Mutating a nanobody against a bacterial tRNA methyltransferase domain protein

The target is a bacterial tRNA (guanine-N(1)-)-methyltransferase C-terminal domain-containing protein.

Target sequence: MNLYIALLHYPVYDKQGHVVTTCITNLDLHDIARVARTYHVSRFFVVQPVPSQAALVRRIVHHWKEGFGAGYNATRKEAFGLMALCGTLKEAVDRVREENGGRSPRVVITAAGRFQPTIGFADLRTKIRDGEEPYLLLFGTGWGLTDDILDEADEVLEPIRGQNGYNHLSVRSAVSIVIDRLAGDRSDPIKSTGKNTFEKESLE

Starting nanobody, numbered sequentially: QVQLVESGGGLVQAGGSLRLSCAASGFTISYYAMYWYRQAPGKEREWVAAINSSGDETEYADSVKGRFTISRDNAKNTVYLQMNSLKPEDTAVYYCYVPLSSSYWGQGTQVTVSA

Predicted complex (target, then binder):
Amino acid sequence: MNLYIALLHYPVYDKQGHVVTTCITNLDLHDIARVARTYHVSRFFVVQPVPSQAALVRRIVHHWKEGFGAGYNATRKEAFGLMALCGTLKEAVDRVREENGGRSPRVVITAAGRFQPTIGFADLRTKIRDGEEPYLLLFGTGWGLTDDILDEADEVLEPIRGQNGYNHLSVRSAVSIVIDRLAGDRSDPIKSTGKNTFEKESLE
Amino acid sequence: QVQLVESGGGLVQAGGSLRLSCAASGFTISYYAMYWYRQAPGKEREWVAAINSSGDETEYADSVKGRFTISRDNAKNTVYLQMNSLKPEDTAVYYCYVPLSSSYWGQGTQVTVSA
């Protein structure tokens, strides 16, 4: 499986509709890195152009990969080994290309219903499992990725839907659910390939 | 042609209520966060409220929290602003806004709150 993820702090919208850069949070870095390691994601990119925020990311990563934290918690060291800091999405795409013999990733947006979906979880899971192409999943912060990101996207993944209409997941929860559906052993046994027909599963 | 057309403004006494509407055409609002702004005479345009694409998350400027409610009807391609307990300082032109590749503003609707 050749799956990459990127958490974009820029460009995103704030609640006023301005294009902004959001701040790094420790919770996002730790939780997403641990999920990424658990499911063998190839790399977790943090896209952050602001120098002071980038410096904070570097200090956190250094602490857990090579500093005191690495000696204290070896499993956290493994998780942070997957992280890479980029100033732009283009830099993340270039890093994936370098790691894949010059092959560009297919870029997939997760947009929580802001854009028309082009692919579902079941179909994307099949393409990632059966193909050799690298895939790069983009996750937004704030009030979501800007429309300019559509120019970089090859696919728009269907949104996560609950049963009661509540659609307010933290980004680290959304990442966990998406990755489990795409790379987990039995993330959704009732989904079938090809058809939109729902059938009950009698046995696992 | 993306267009936003506000309506429902008028003159109202302090403590009164108004409901503004923003009818959108040229795009489908169901995919986008939608916003209300206002501009009082001699002041810069200021943010009032936001609603996400599904309508389940809303945010308000501190000056209007608890008094104003943003809502949407995606089937009618329309956004609303219910304004209650109006104060003279709410007097402004109210604008509907969507930040697409080009920012789009309505022409505005005047709200005047008399003392």

All structures and binding outcomes here are computed, and none has been measured.

1. Q: With the starting nanobody as the reference, what do p.Ala50Thr, p.Ser53Asn and p.Ser101Arg do? A: Together they are predicted to be strongly beneficial. In CDR2, Thr50 keeps alanine's contact with target Trp143 and adds a hydrogen bond to the target Lys15 backbone, while Asn53 reaches the backbone of target Ala112 and Gly113. In CDR3, where serine only grazed target Asp147, Arg101 lies against it and forms a salt bridge with target Asp151. A long cation plausibly suits this acidic helix, though no mutation is tested alone. This variant becomes the reference.

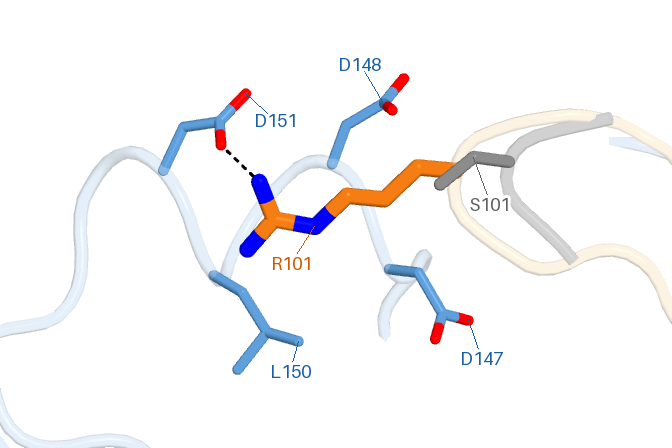
Close-up of p.Ser101Arg near target Asp147 and Asp151, with the old side chain gray, the new one orange and target residues blue. Here and below, any dashes link polar atoms that lie close in one sampled model; the text goes by what most predictions agree on, which may be fewer bonds.

2. Q: What follows from p.Tyr32Leu with p.Arg101Phe? A: The pair is predicted to be strongly deleterious. In the reference, Tyr32 of CDR1 rests on target Phe115 and Arg101 pairs with target Asp151. Leucine gives up the aromatic ring and phenylalanine the charge. Either loss could matter, but the variant yields no reliable complex to inspect.

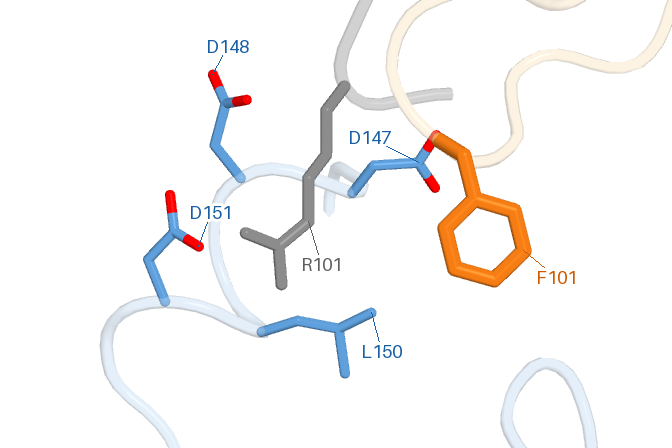
Mutation p.Arg101Phe beside target Asp147, Asp148 and Asp151.

3. Q: How do p.Tyr32Ile, p.Tyr35Ser and p.Thr50Ala compare with the reference? A: A strongly deleterious effect is predicted, with no dependable binding position. Serine is probably too small to replace Tyr35 of CDR1 against target Gln16 and Gly17, and alanine lacks the hydroxyl that Thr50 offers the target Lys15 backbone. The ring facing target Phe115 also goes, so the cause cannot be isolated.

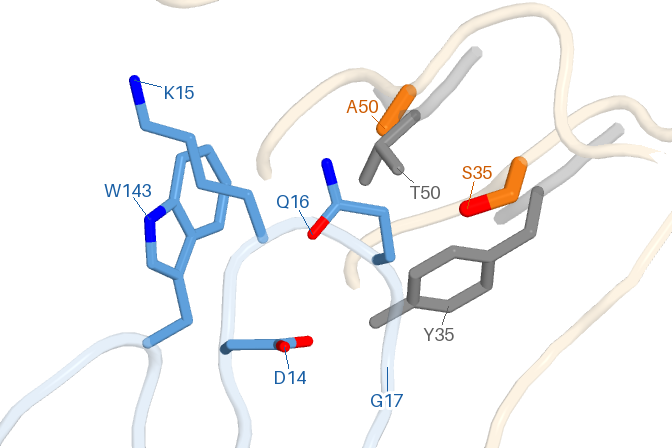
Mutations p.Tyr35Ser and p.Thr50Ala with target Asp14 to Gly17 and Trp143.

4. Q: What about p.Tyr35His, p.Glu57His and p.Pro99Val? A: This variant is predicted to be strongly deleterious and cannot be placed with confidence. It alters Tyr35 at target Gln16 and Gly17, Glu57 of CDR2 at target Trp143 and His168, and Pro99 of CDR3 at target Tyr13. Proline's rigidity may help position its backbone hydrogen bond to that tyrosine.

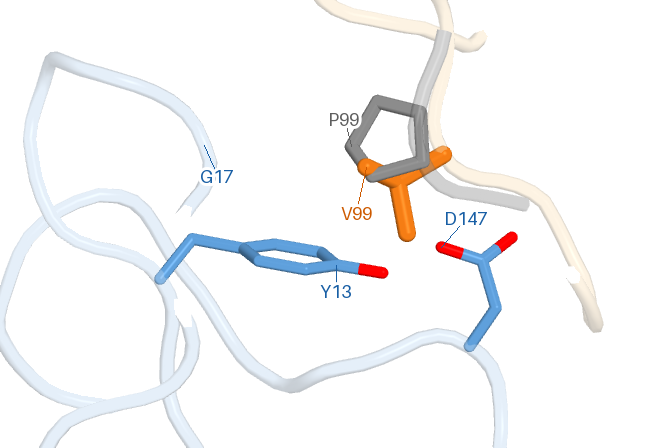
Mutation p.Pro99Val near target Tyr13 and Gly17, overlaid on the reference pose.

5. Q: How does p.Tyr97Phe with p.Arg101Ser fare? A: It is predicted to be deleterious. Either ring at CDR3 position 97 only brushes target Gln16 and Gly17. Ser101, however, loses the salt bridge to target Asp151 and most contact with target Asp147, making it the likelier cause.

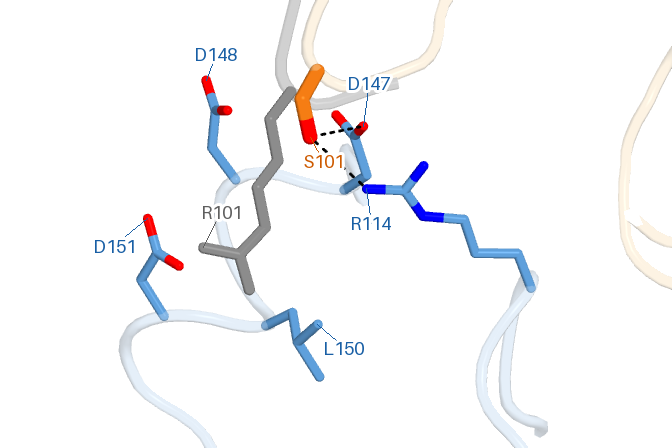
Mutation p.Arg101Ser facing target Asp147, Asp148 and Asp151.

6. Q: What happens with p.Tyr31Thr and p.Tyr32Arg in CDR1? A: The prediction is beneficial. Tyr31 spread across target Arg114 to Pro117, whereas Thr31 touches only Arg114. Arg32 keeps the contact with target Phe115, hydrogen-bonds to the target Arg114 backbone and forms a salt bridge with target Asp147, although it sits near the like charge of Arg114. Elsewhere, binder Pro99 gains contact with target Gly17, and binder Asn53 loses its bond to target Gly113. The gain could come from the smaller residue, the new polar contacts or both. This variant becomes the reference.

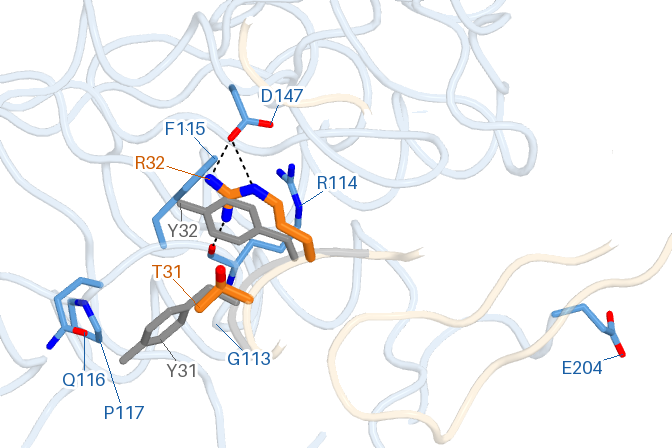
Mutations p.Tyr31Thr and p.Tyr32Arg with target Arg114, Phe115, Gln116 and Asp147.

7. Q: What is the effect of p.Ala33Ser, p.Tyr35Lys and p.Asp56Gly? A: They are predicted to be strongly deleterious, leaving no trustworthy pose. Binder Ala33 and Asp56 make little target contact in the reference, so suspicion falls on position 35, where flexible, charged lysine replaces a flat ring against target Gln16 and Gly17. Glycine might also loosen CDR2.

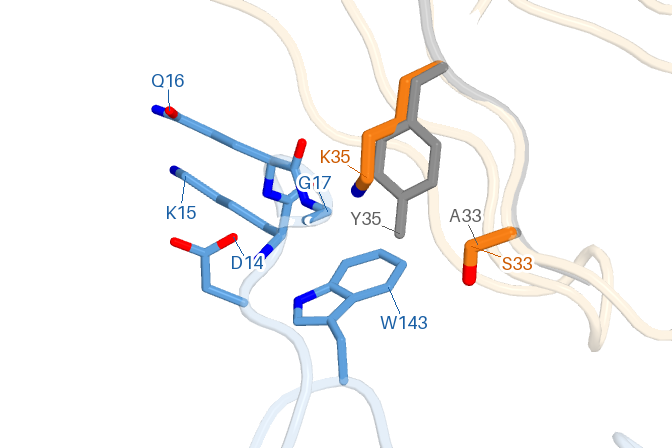
Mutations p.Tyr35Lys and p.Ala33Ser near target Gln16, Gly17 and Trp143, overlaid on the reference pose.

8. Q: What if p.Thr50Ala and p.Asn53Ser restore two starting residues? A: The reversal is predicted to be deleterious. Ala50 still meets target Trp143 but loses its hold on target Lys15, including the backbone hydrogen bond. Ser53 gives up light contact with target Ala112 to Arg114, and binder Glu57 leaves target His168. New contacts from binder Ala33 and Tyr35 apparently do not compensate, which suggests that the Thr50 hydroxyl is useful.

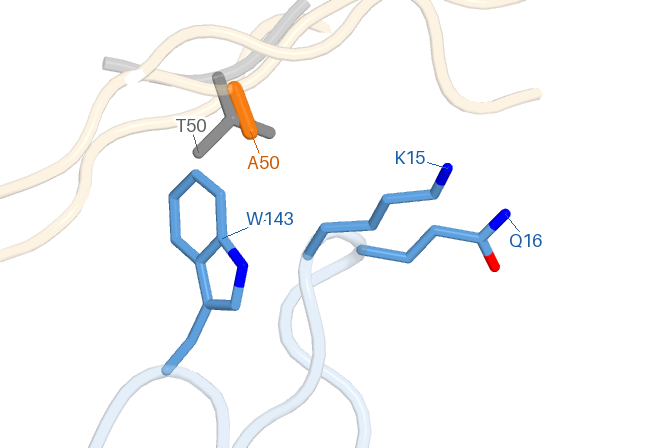
Mutation p.Thr50Ala beside target Lys15, Gln16 and Trp143.

9. Q: What do p.Thr31Asn and p.Thr50Asn do? A: They come out as strongly deleterious in the prediction, and the binding position is unresolved. Thr31 lay against target Arg114, and Thr50 against target Lys15 and Trp143. Asparagine can also form hydrogen bonds, but its longer side chain lacks threonine's methyl group and may fit one or both sites poorly.

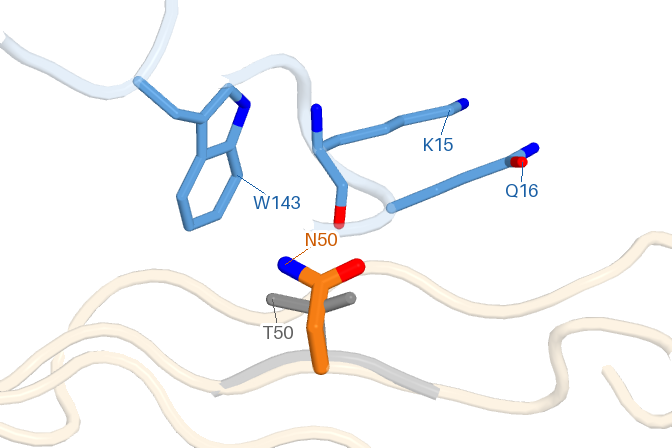
Mutation p.Thr50Asn near target Lys15 and Trp143, overlaid on the reference pose.

10. Q: How does the nanobody respond to p.Arg32Gln and p.Asn53Leu? A: The pair is predicted to be neutral, and the reference stays. Leu53, like asparagine, only skims target Ala112 to Arg114. Gln32 loses the salt bridge to target Asp147, the backbone bond to target Arg114 and the contact with target Phe115. Relief of the repulsion from Arg114 may offset these losses, and Arg32 appears dispensable here.

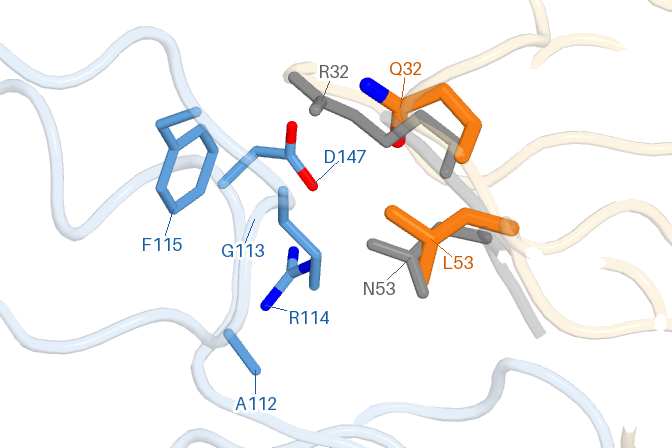
Mutations p.Arg32Gln and p.Asn53Leu with target Ala112 to Phe115 and Asp147.

11. Q: What results from p.Asn53Val and p.Glu59Thr in CDR2? A: The result is predicted to be strongly deleterious. Glu59 formed a salt bridge with target Lys15 and leaned on target Trp143, whereas short, uncharged Thr59 retains only packing against the lysine. Binder Glu57 also loses target His168, though binder Asn52 gains contact with Trp143. Position 53 is peripheral before and after, so the missing glutamate is the more probable explanation.

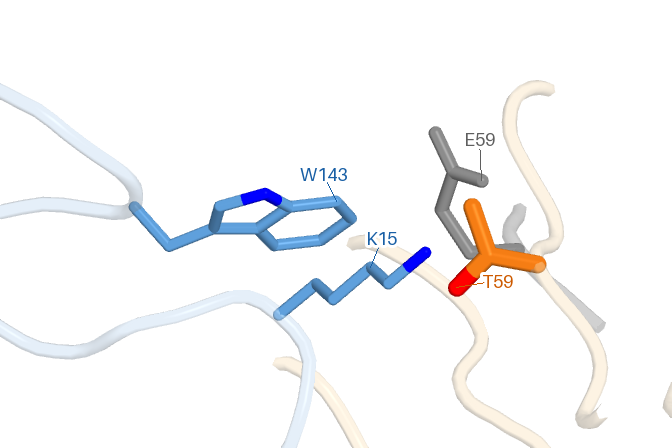
Mutation p.Glu59Thr beside target Lys15 and Trp143.

12. Q: What about combining p.Tyr35Asp and p.Arg101Ser? A: This is predicted to be strongly deleterious, with no credible complex. It removes the ring against target Gln16 and Gly17 and the salt bridge to target Asp151. Ser101 still allowed a pose in variant 5, on an earlier reference, which suggests that Asp35 adds damage of its own.

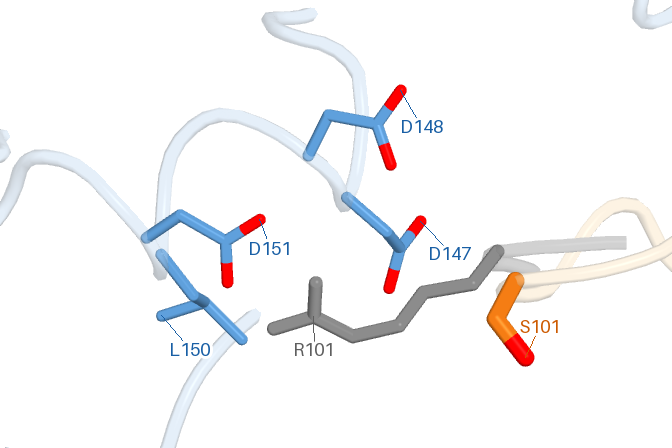
Mutation p.Arg101Ser near target Asp147 and Asp151, overlaid on the reference pose.

13. Q: How do p.Arg32His and p.Pro99Leu fare? A: The prediction is strongly deleterious, and the nanobody docks differently. His32 leaves target Arg114, Phe115 and Asp147 for a glancing contact with target Asp123. Leu99 lies on target Thr118 and Ile119, whereas proline met target Tyr13 and Gly17. Since variant 10 tolerates losing Arg32, proline's shaping of CDR3 may be the greater loss, though histidine could contribute.

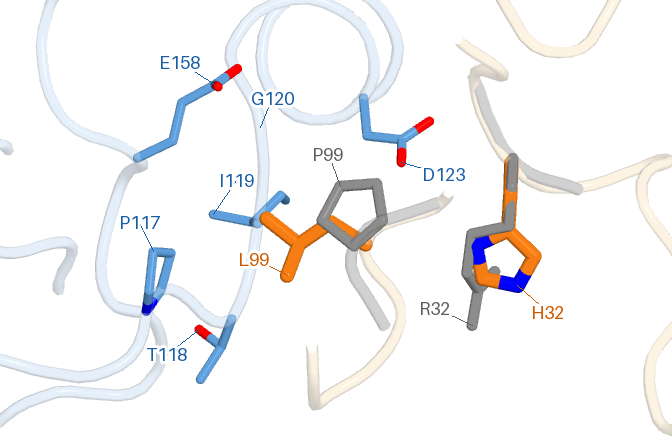
Mutations p.Pro99Leu and p.Arg32His near target Thr118, Ile119 and Asp123, with the old binder overlaid on the new pose.

14. Q: What is the effect of p.Asn52Ser and p.Asp56Ile in CDR2? A: They are predicted to be beneficial. Ser52 settles against target Trp143, which asparagine hardly reached. Binder Ala33 also gains contact with that ring, while binder Glu57 loses it. Asp56 only grazed the target loop around His168, but Ile56 packs against target Tyr166 and His168. A hydrophobic side chain plausibly suits these rings, although the two mutations are not separated. Both enter the reference.

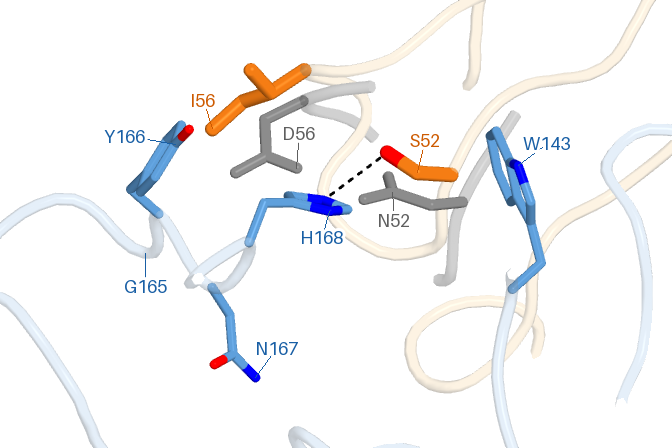
Mutations p.Asp56Ile and p.Asn52Ser with target Trp143, Tyr166 and His168.

15. Q: What follows from p.Tyr35Gln and p.Thr50Ser? A: A strongly deleterious outcome is predicted, without a reliable pose. Serine keeps a hydroxyl but lacks the methyl group that may help Thr50 fit against target Lys15 and Trp143. Glutamine probably cannot reproduce the broad face that Tyr35 presents to target Gln16 and Gly17.

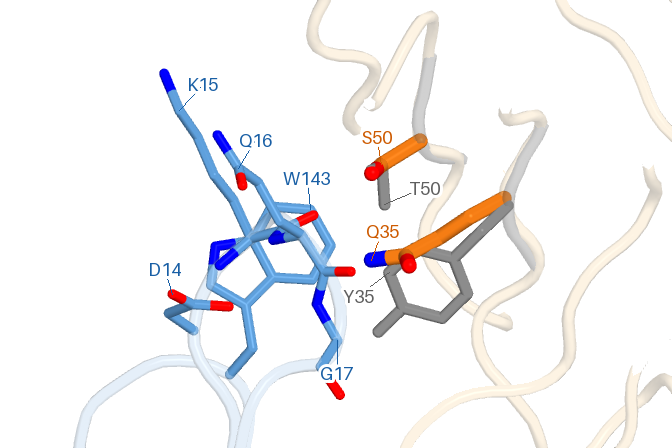
Mutations p.Tyr35Gln and p.Thr50Ser near target Lys15 to Gly17 and Trp143, overlaid on the reference pose.

16. Q: What happens with p.Asn53Ala and p.Arg101Thr? A: The variant is predicted to be deleterious. Ala53 loses a faint contact with target Ala112 to Arg114. Thr101 merely brushes target Asp147 and Asp148 and forms no salt bridge with target Asp151, again suggesting that reach and charge matter here. Binder Ala33 and Ser52 also slip off target Trp143, and binder Tyr97 loses its hydrogen bond to the target Gly17 backbone.

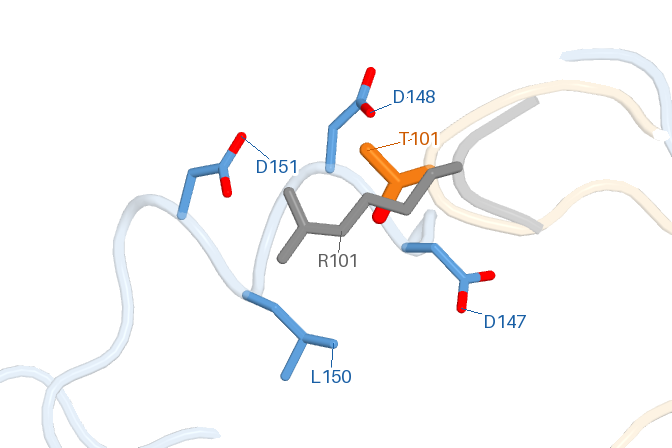
Mutation p.Arg101Thr facing target Asp147, Asp148 and Asp151.

17. Q: How do p.Tyr35Asn, p.Ser52Asn and p.Arg101Gln compare with the reference? A: They are predicted to be strongly deleterious, and no convincing complex emerges. The variant replaces the ring on target Gln16 and Gly17, the small residue on target Trp143 and the charge paired with target Asp151. Their separate costs cannot be told apart.

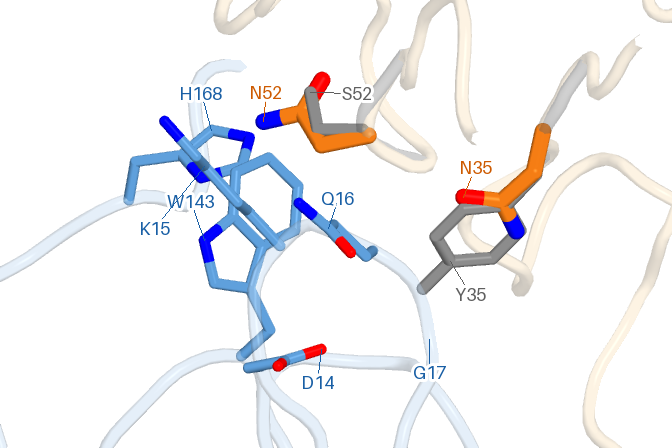
Mutations p.Tyr35Asn and p.Ser52Asn near target Gln16, Gly17 and Trp143, overlaid on the reference pose.

The best design is variant 14, which carries p.Tyr31Thr, p.Tyr32Arg, p.Ala50Thr, p.Asn52Ser, p.Ser53Asn, p.Asp56Ile and p.Ser101Arg. Together these are predicted to be strongly beneficial relative to the start, with a confidently modelled interface.

Final sequence: QVQLVESGGGLVQAGGSLRLSCAASGFTISTRAMYWYRQAPGKEREWVATISNSGIETEYADSVKGRFTISRDNAKNTVYLQMNSLKPEDTAVYYCYVPLRSSYWGQGTQVTVSA

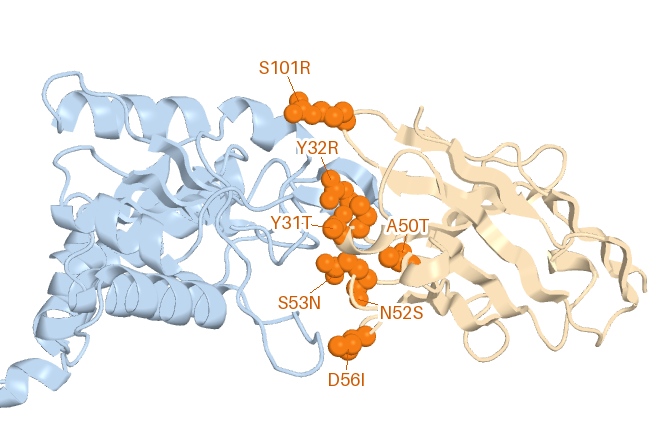
The whole final complex, with the target pale blue, the binder pale orange and side chains that differ from the start as orange spheres.

The predictions favor a binder that holds the target segment from Tyr13 to His18. On the binder, this calls for an aromatic Tyr35, a compact hydroxyl-bearing Thr50, an acidic Glu59 facing target Lys15 and a rigid Pro99, supported by Tyr97 and framework residues Tyr37 and Trp47. They also favor a long cation at binder position 101 for target Asp147 and Asp151, and small Ser52 with hydrophobic Ile56 for the target rings of Trp143, Tyr166 and His168. Binder Thr31 and Arg32 are favored as a pair near target Arg114, although Gln32 with Leu53 does about as well.

The changes to avoid in the binder are small or polar replacements for Tyr35, loss of charge at 59 or 101, and substitution of Thr50 or Pro99. Every variant with such a change is predicted to be deleterious, but each also carries other mutations, so these individual preferences remain inferences.